# A nanobody against a bacterial SpoVT-AbrB domain-containing protein

A surface that mixes exposed backbone, hydrophobic side chains and acidic groups asks a binder to cover nonpolar atoms without stranding polar ones. The site on this bacterial SpoVT-AbrB domain-containing protein is such a surface, and the binder is a nanobody. All structures and effects on binding described here are computed predictions, not measurements. Residues are numbered sequentially along each chain, without antibody numbering.

Target sequence: MTSLPSKYMEYFAGTGPKEGSLAVDPGWFQLWAPDEIVGLNESYKVSEYAVGFVGFGSSGGGEMLAFDQLARVFMLPFVGMSPQYARLVAESWDEFVAKIEK

Starting nanobody: QVQLVESGGGLVQAGDSLRLSCAASGLIFRRYSFGWFRQAPGREREFVASIGGNGRTYYGTDSVKGRFAISRDNAKNTMYLQMNSLKPEDTAVYYCAADVRDYPGTGQIYWGQGTQVTVSS

This is the structural model for those sequences.
Amino acid sequence: MTSLPSKYMEYFAGTGPKEGSLAVDPGWFQLWAPDEIVGLNESYKVSEYAVGFVGFGSSGGGEMLAFDQLARVFMLPFVGMSPQYARLVAESWDEFVAKIEK
Amino acid sequence: QVQLVESGGGLVQAGDSLRLSCAASGLIFRRYSFGWFRQAPGREREFVASIGGNGRTYYGTDSVKGRFAISRDNAKNTMYLQMNSLKPEDTAVYYCAADVRDYPGTGQIYWGQGTQVTVSS
């Protein structure tokens, strides 16, 4: 069963952008709606290929954006998904939002 | 209908190079991430390399890193795997894989039929 930080749910319910540019790699983000998260994580088999991660979006260029168990934000490749390729994007959801370019 | 067709496999000697190709059809090529996987007899399928629409690459094990290079040519709808300094342990069937990354994505990976690479000592 996948779960999301409450701050993600609050952000998605608000008026902030659900797609846009990032000041750090991967440079772009597209957020998945909360009601799609379980289905997309099942379809990509995230719990099988990337134990400890919950996918919540994409870079639009081949990386999944995901939370780890400490709610840090990582990017992982969709093709060849594995924790060993996870790269830190932000230490928290709030820090991720701070990297969104206006 | 998405189709992936691998080519360029064959029998070579240790130390040789090969370039594998993956021709893709039935898709808008630039919207897809592509990768190579391989499977030797009696072993599980192993991730080799991937390349995203943004050009970012990932490589599976340290044993292929520095020897293999993945690339894509969007104009020819083709992805490549350049394999240098081949070793007998690289012997396997190599599969091309593709996944769409545009939101809303499908969460589905497409596979080719595979091409045999055999490296003799």

Initially, the binder's framework residues F37 and F47 cover target V79, G80 and Y85. CDR2 bonds to target D25, G61, E63, V79 and Y85, while CDR3 reaches the target's Q30, W32, E36, Y44 and G62. Each variant is made from, and compared with, the best design so far.

## R to Q at position 101

This CDR3 mutation is predicted to improve binding and is carried forward. Arginine rests against target G62, whereas glutamine lies on G60 and G61 and hydrogen-bonds to the G62 backbone. A shorter, uncharged side chain may fit this glycine loop better.

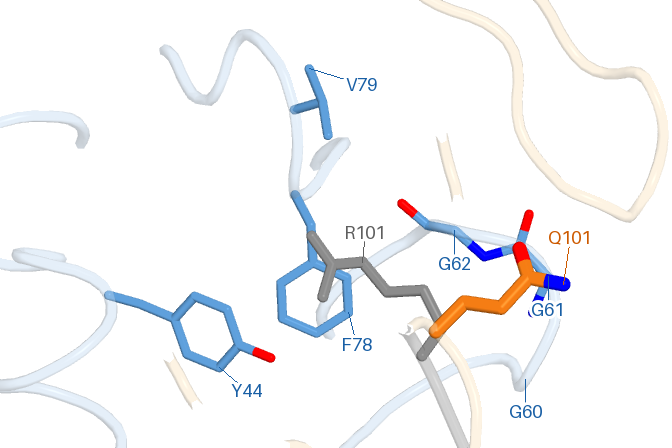
R to Q at position 101 beside target G60, G61 and G62, with the old side chain gray, the new one orange and the target blue. Only one of the repeated predictions is pictured each time, with dashes for its possible hydrogen bonds; a bond that most other predictions lack is treated as absent in the text.

## V to A at position 100 and Y to F at position 103

With both CDR3 mutations, predicted binding is essentially unchanged, and neither is kept. Either residue at 100 only grazes target Y44. F103 loses the tyrosine's hydrogen bonds to target E36 and the Q30 backbone, but still contacts Q30 and W32 and adds L31. Those bonds appear dispensable here.

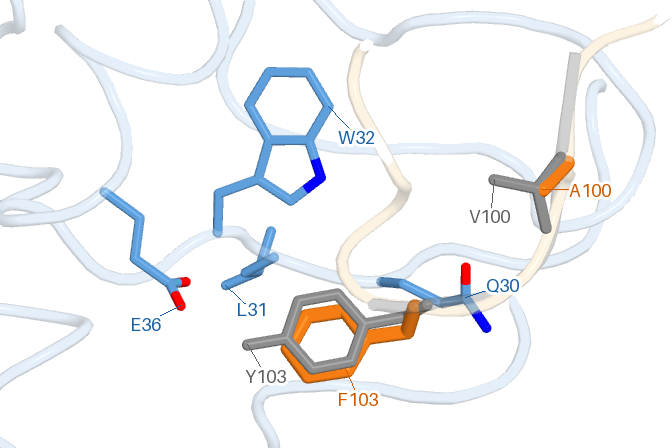
V to A at position 100 and Y to F at position 103, with target Q30, L31, W32 and E36.

## S to Y at position 50 and Y to V at position 103

This variant, altered in CDR2 and CDR3, ranks far worse and has no reliable pose. S50 had nestled against target V79 and hydrogen-bonded to its backbone, while Y103 had contacted target Q30, W32 and E36. The pair alone cannot show which loss matters.

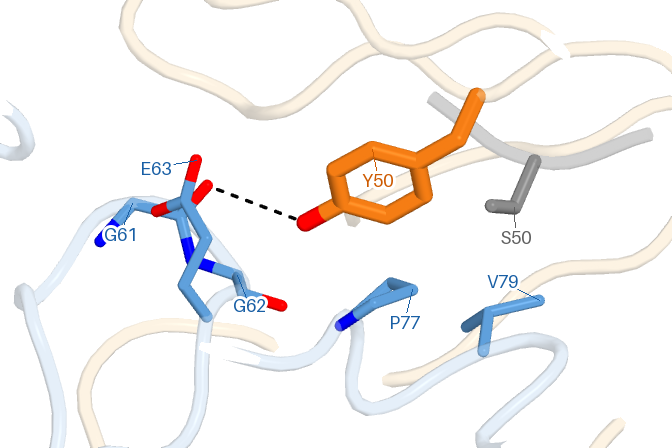
S to Y at position 50, near target E63, P77 and V79.

## Y to F at position 58

Removing this CDR2 hydroxyl weakens the modelled interaction. The ring still lies against target P77 and Y85, but its hydrogen bond to target E63 disappears, as does the bond from binder N54 to the target's G61 backbone. The hydroxyl probably helps position CDR2.

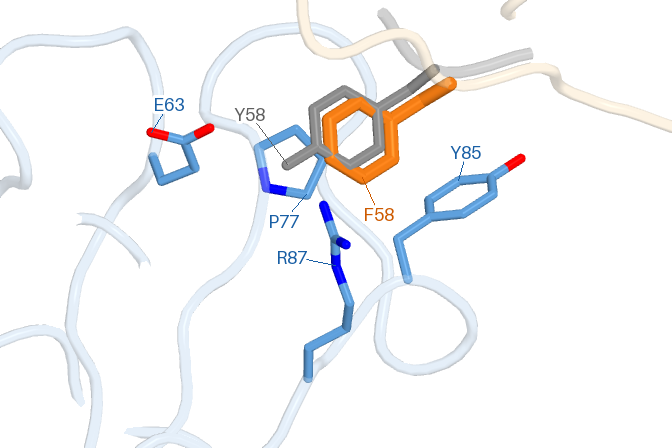
Y to F at position 58, with target E63, P77 and Y85.

## G to Q at position 107

The predicted effect of this CDR3 mutation is negative. Glutamine touches target S43 and Y44, and the backbone hydrogen bond moves from Y44 to S43. Binder D99 loses its packing on target Y44, and binder Y103 on target Q30, suggesting that the added side chain disturbs the loop.

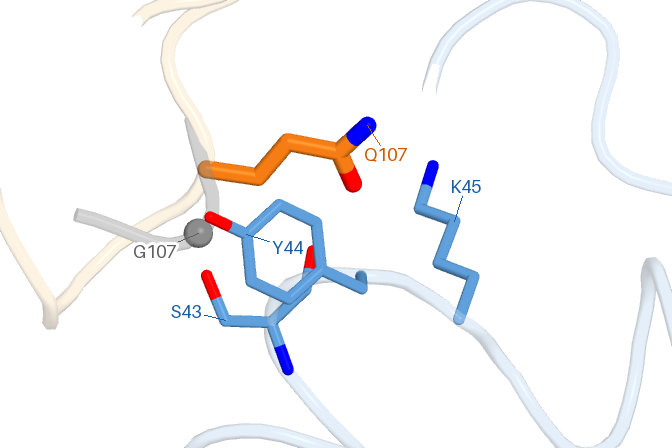
G to Q at position 107, beside target S43 and Y44.

## S to R at position 50

Arginine at this CDR2 position is predicted to impair binding severely, and no dependable pose emerges. A long, charged side chain probably cannot fit where serine sits against the hydrophobic target V79 and bonds to its backbone.

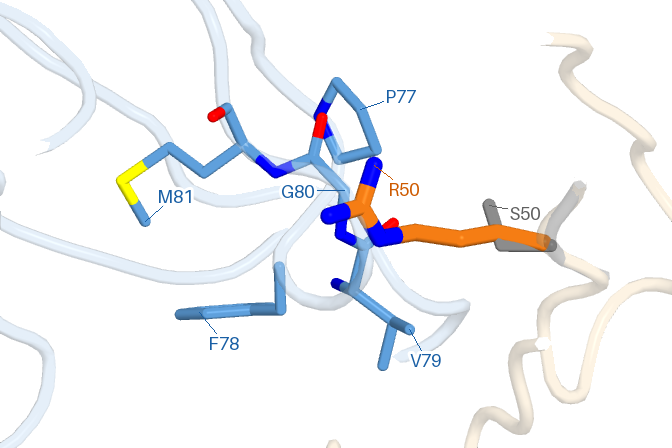
S to R at position 50, laid onto the earlier design's pose, with target F78, V79 and G80.

## Q to L at position 101

Leucine in this CDR3 position leaves predicted binding about the same, so glutamine stays. Contact with target G61 persists, but contact with G60 and the bond to G62 go, along with binder N54's bond to the target's G61 backbone. Glutamine's advantage over arginine may therefore owe more to size or neutrality than to hydrogen bonding.

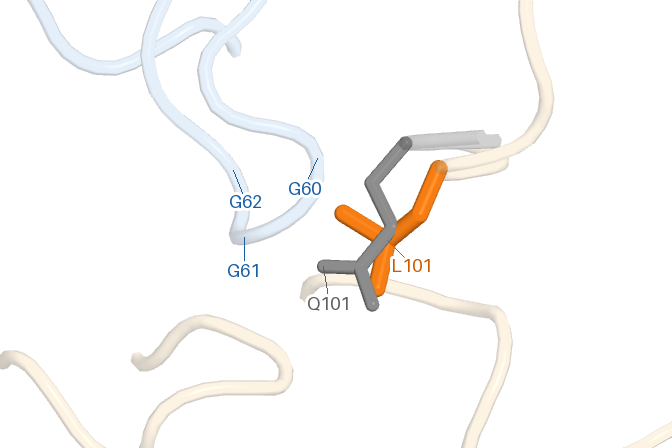
Q to L at position 101, against target G60, G61 and G62.

## S to Y at position 50

Alone, this CDR2 mutation ranks far worse, with no trustworthy pose. It is thus sufficient to explain the earlier result with V103. Tyrosine and arginine differ chemically but are both large, which points to limited room beside target V79.

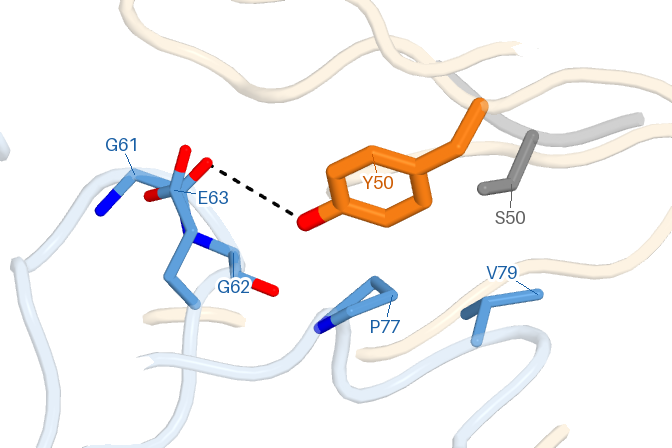
S to Y at position 50, with target G62, P77 and V79.

## S to I at position 33 and G to D at position 35

These CDR1 mutations greatly reduce predicted binding and leave the pose uncertain. Both original residues lightly brush target V79, and S33 also skirts target G61 and G62. Added bulk, a carboxylate beside a hydrophobic residue, or both could be responsible.

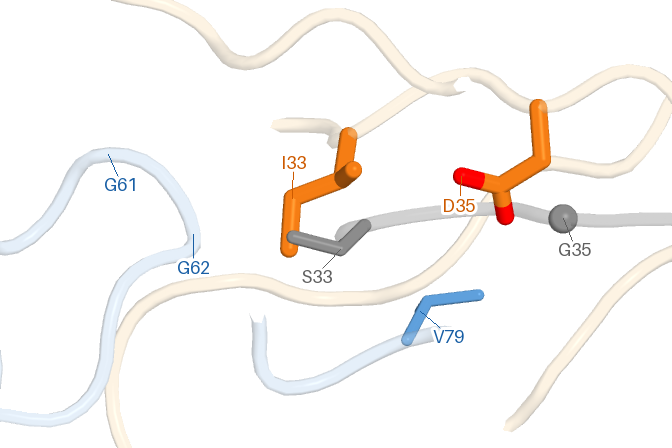
S to I at position 33 and G to D at position 35, near target G61, G62 and V79.

## N to I at position 54 and Y to F at position 58

The modelled interaction gets much weaker with this CDR2 pair, and no convincing pose remains. N54 had hydrogen-bonded to target E63 and the G61 backbone, and Y58 also to E63. Neither new side chain can do so. Since F58 alone costs less, losing the asparagine probably adds to the damage.

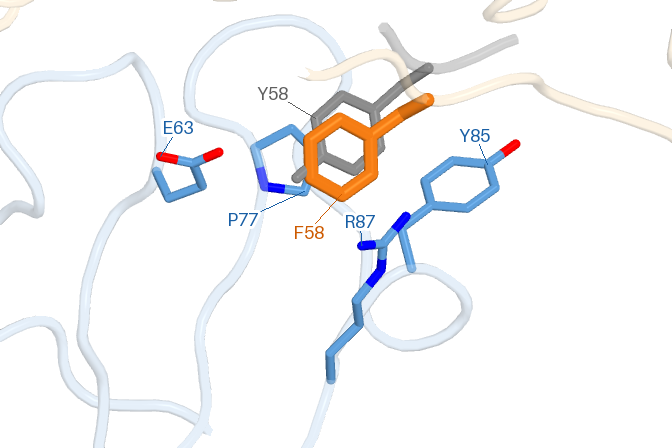
Y to F at position 58, near target E63, P77, Y85 and R87.

## Y to K at position 58 and V to A at position 100

This combination of CDR2 and CDR3 mutations ranks far worse and cannot be placed reliably. V100 hardly meets the target, and alanine was tolerated there alongside F103, so suspicion falls on lysine. It could in principle pair with target E63, but offers no ring for P77 and Y85.

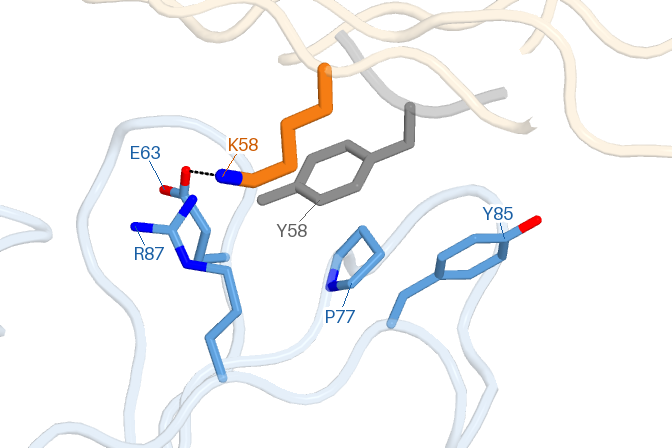
Y to K at position 58, with target E63, P77 and Y85.

## T to H at position 106

Predicted binding is improved by this CDR3 mutation, which is kept. Threonine grazes target S43 and Y44, and histidine just as lightly meets E36 and L40. Binder D99 gains contact with target F78, while binder Q101 and Y103 lose packing on the target's glycine loop and Q30, respectively. These contacts do not clearly explain the gain.

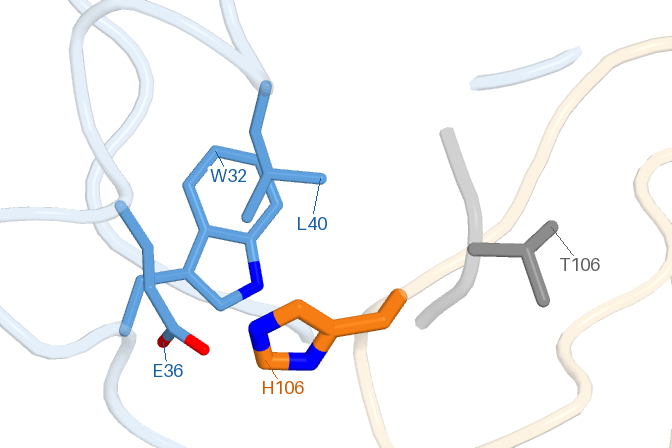
T to H at position 106, with the old binder laid onto the new pose, beside target W32, E36 and L40.

## G to N at position 52, Y to R at position 103 and P to G at position 104

Together these mutations rank better, and all are carried forward. In CDR2, glycine had only skimmed target G61, whereas N52 contacts G62 and hydrogen-bonds to E63. Binder Y58 gives up its own bond to that glutamate, and binder N54 loses packing and a backbone bond with target G61.

In CDR3, Y103 and P104 had no stable target contact by this stage. R103 bonds through its backbone to target Q30, which G104 grazes. Binder H106 now reaches target W32, and the binder's Q108 backbone bonds to target Y44. Credit cannot be assigned to any single mutation.

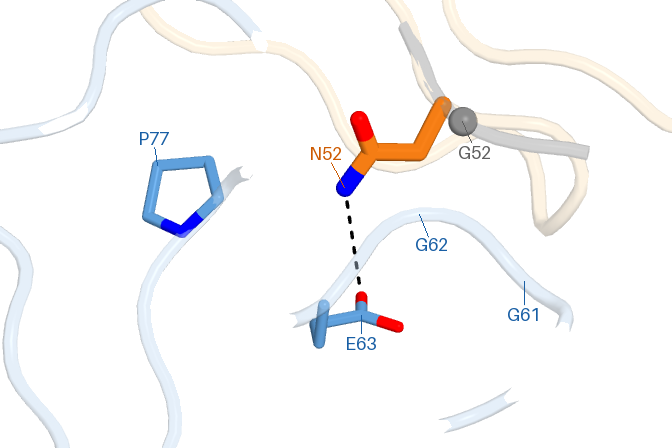
G to N at position 52, with target G61, G62 and E63.

## G to L at position 107

Leucine in this CDR3 position is predicted to impair binding greatly. It keeps the backbone bond to target Y44 and adds packing on Y44 and F78. However, binder D99, Q101 and H106 lose contacts with target Y44, S58 and W32, respectively. As with glutamine, local gains seem to come at the loop's expense.

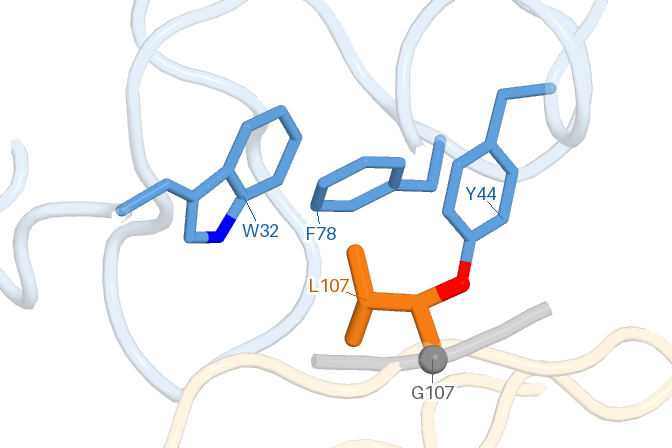
G to L at position 107, among target W32, Y44 and F78.

## S to G at position 50, G to R at position 53 and G to N at position 107

The predicted effect is strongly negative, and the pose shifts. In CDR2, G50 loses serine's hold on target V79, while R53 packs against target G61. In CDR3, N107 adds packing on target Y44 and F78. Binder Q101 gains a bond to target Q30, but binder R56 loses its salt bridge to target E63, and binder D99 its bond to target Y44. The individual costs are unresolved.

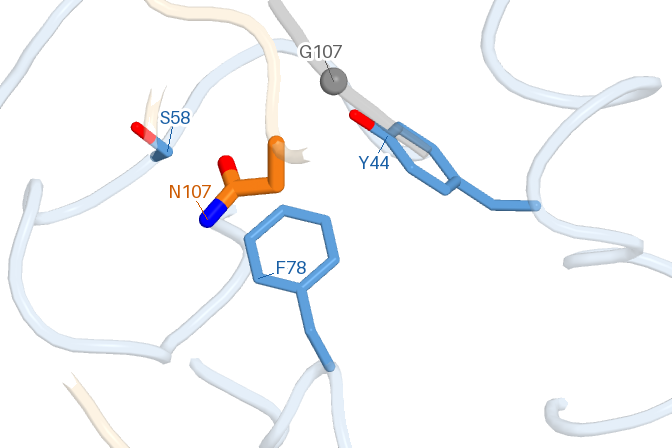
G to N at position 107, with target Y44, S58 and F78.

## S to L at position 33 and Y to P at position 58

With these CDR1 and CDR2 mutations, predicted binding is sharply reduced. L33 presses on target G62, P77 and V79, while P58 makes no lasting contact. Binder Y59 takes over the packing on target P77 and Y85 and bonds to E63, but binder R56 loses its salt bridges to target D25 and E63. CDR2 appears to rearrange unfavorably.

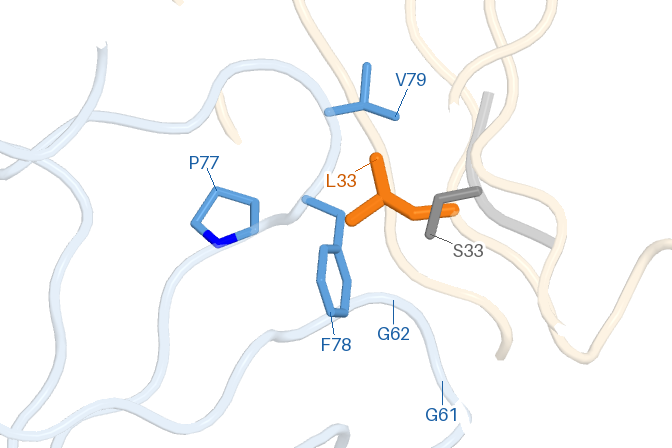
S to L at position 33, against target G62, P77 and V79.

## D to F at position 99, Q to L at position 108 and I to M at position 109

This more hydrophobic CDR3 ranks worse. F99 still contacts target Y44 and F78 but lacks aspartate's hydrogen bond to Y44. L108 loses the backbone bond to that tyrosine, and residue 109 moves from it to target V79. Binder H106 also leaves target W32 and E36. The target's Y44 seems to need polar partners as well as cover.

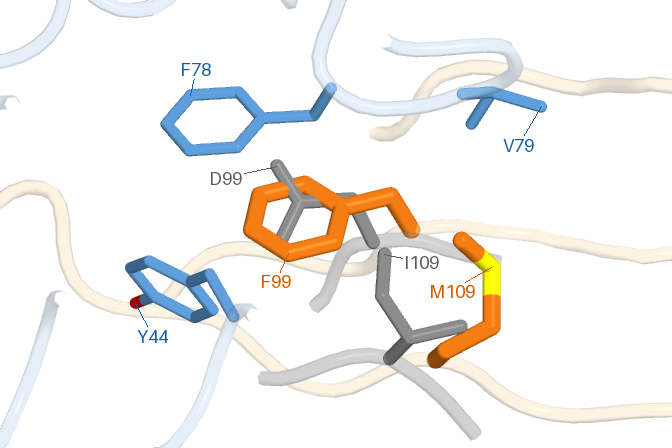
D to F at position 99 and I to M at position 109, with target Y44, F78 and V79.

## F to L at position 34 and Y to H at position 59

The modelled interaction gets stronger with these CDR1 and CDR2 mutations, and both are kept. Residue 34 still only brushes target V79, and residue 59 retains its backbone bond to target Y85. Binder F47 gains packing on target V79 and binder N54 bonds to the target's G61 backbone, although binder H106 leaves target W32. The benefit may be indirect.

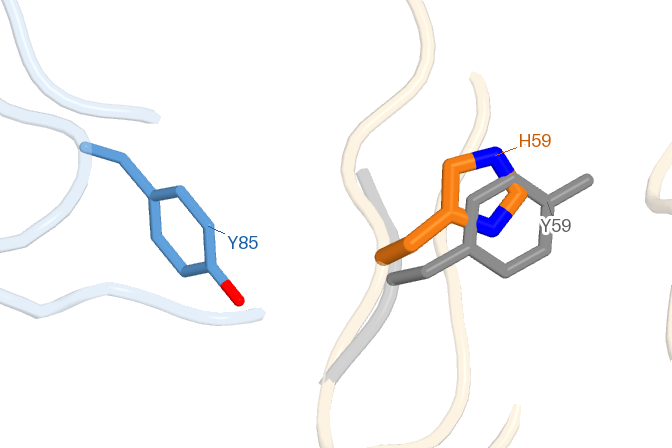
Y to H at position 59, beside target Y85.

## S to Y at position 33, Y to L at position 58 and R to V at position 103

This variant, changed in all three CDRs, ranks far worse. Y33 spreads over target G62, P77, F78 and V79, L58 still contacts target P77 and Y85, and V103 keeps the backbone bond to target Q30. Yet binder F47, N52 and N54 lose contacts with target V79, G62 and G61, respectively. Crowding at 33 is plausible but not isolated.

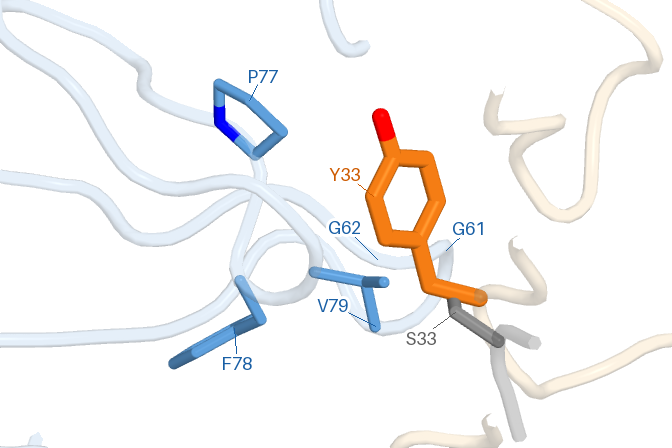
S to Y at position 33, with target G62, P77, F78 and V79.

## What the target wants from a binder

The best design overall carries L34, N52, H59, Q101, R103, G104 and H106. It ranks far better than the start, and its interface is predicted with confidence.

Final nanobody: QVQLVESGGGLVQAGDSLRLSCAASGLIFRRYSLGWFRQAPGREREFVASINGNGRTYHGTDSVKGRFAISRDNAKNTMYLQMNSLKPEDTAVYYCAADVQDRGGHGQIYWGQGTQVTVSS

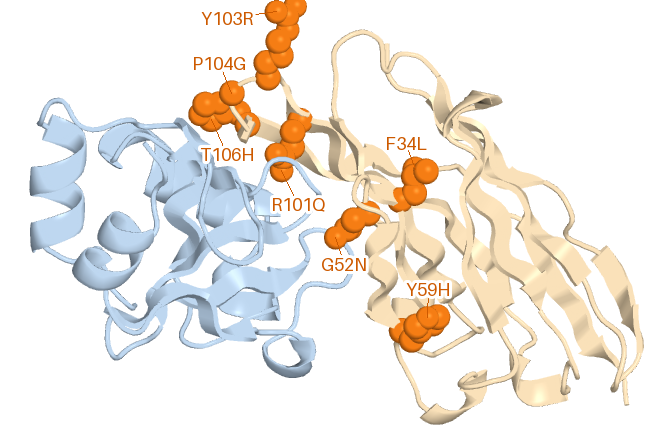
The final complex, with the target pale blue, the binder pale orange and side chains that differ from the start as orange spheres.

The predictions favor a close fit around target V79, with the binder's aromatic F37 and F47 providing cover and a small serine at 50 bonding to the backbone. In CDR2, they favor polar partners for target E63, supplied by N52, N54 and R56, the last also pairing with target D25. Binder position 58 does best as tyrosine, lying against target P77 and Y85.

In CDR3, the predictions favor glycine at 107 and hydrogen bonds to target Y44 from binder D99 and the backbone at 107 and 108. Uncharged glutamine or leucine suits 101, and histidine at 106 bonds to target E36 in the final model. Position 103 appears more tolerant.

The predictions argue against bulk at binder position 50, side chains at 107, and hydrophobic replacements that strip polar partners from target E63 or Y44. Larger residues at 33 also fare poorly, though they appear only in combination with other mutations. At this site, extra packing is seldom predicted to help when neighboring residues lose their contacts.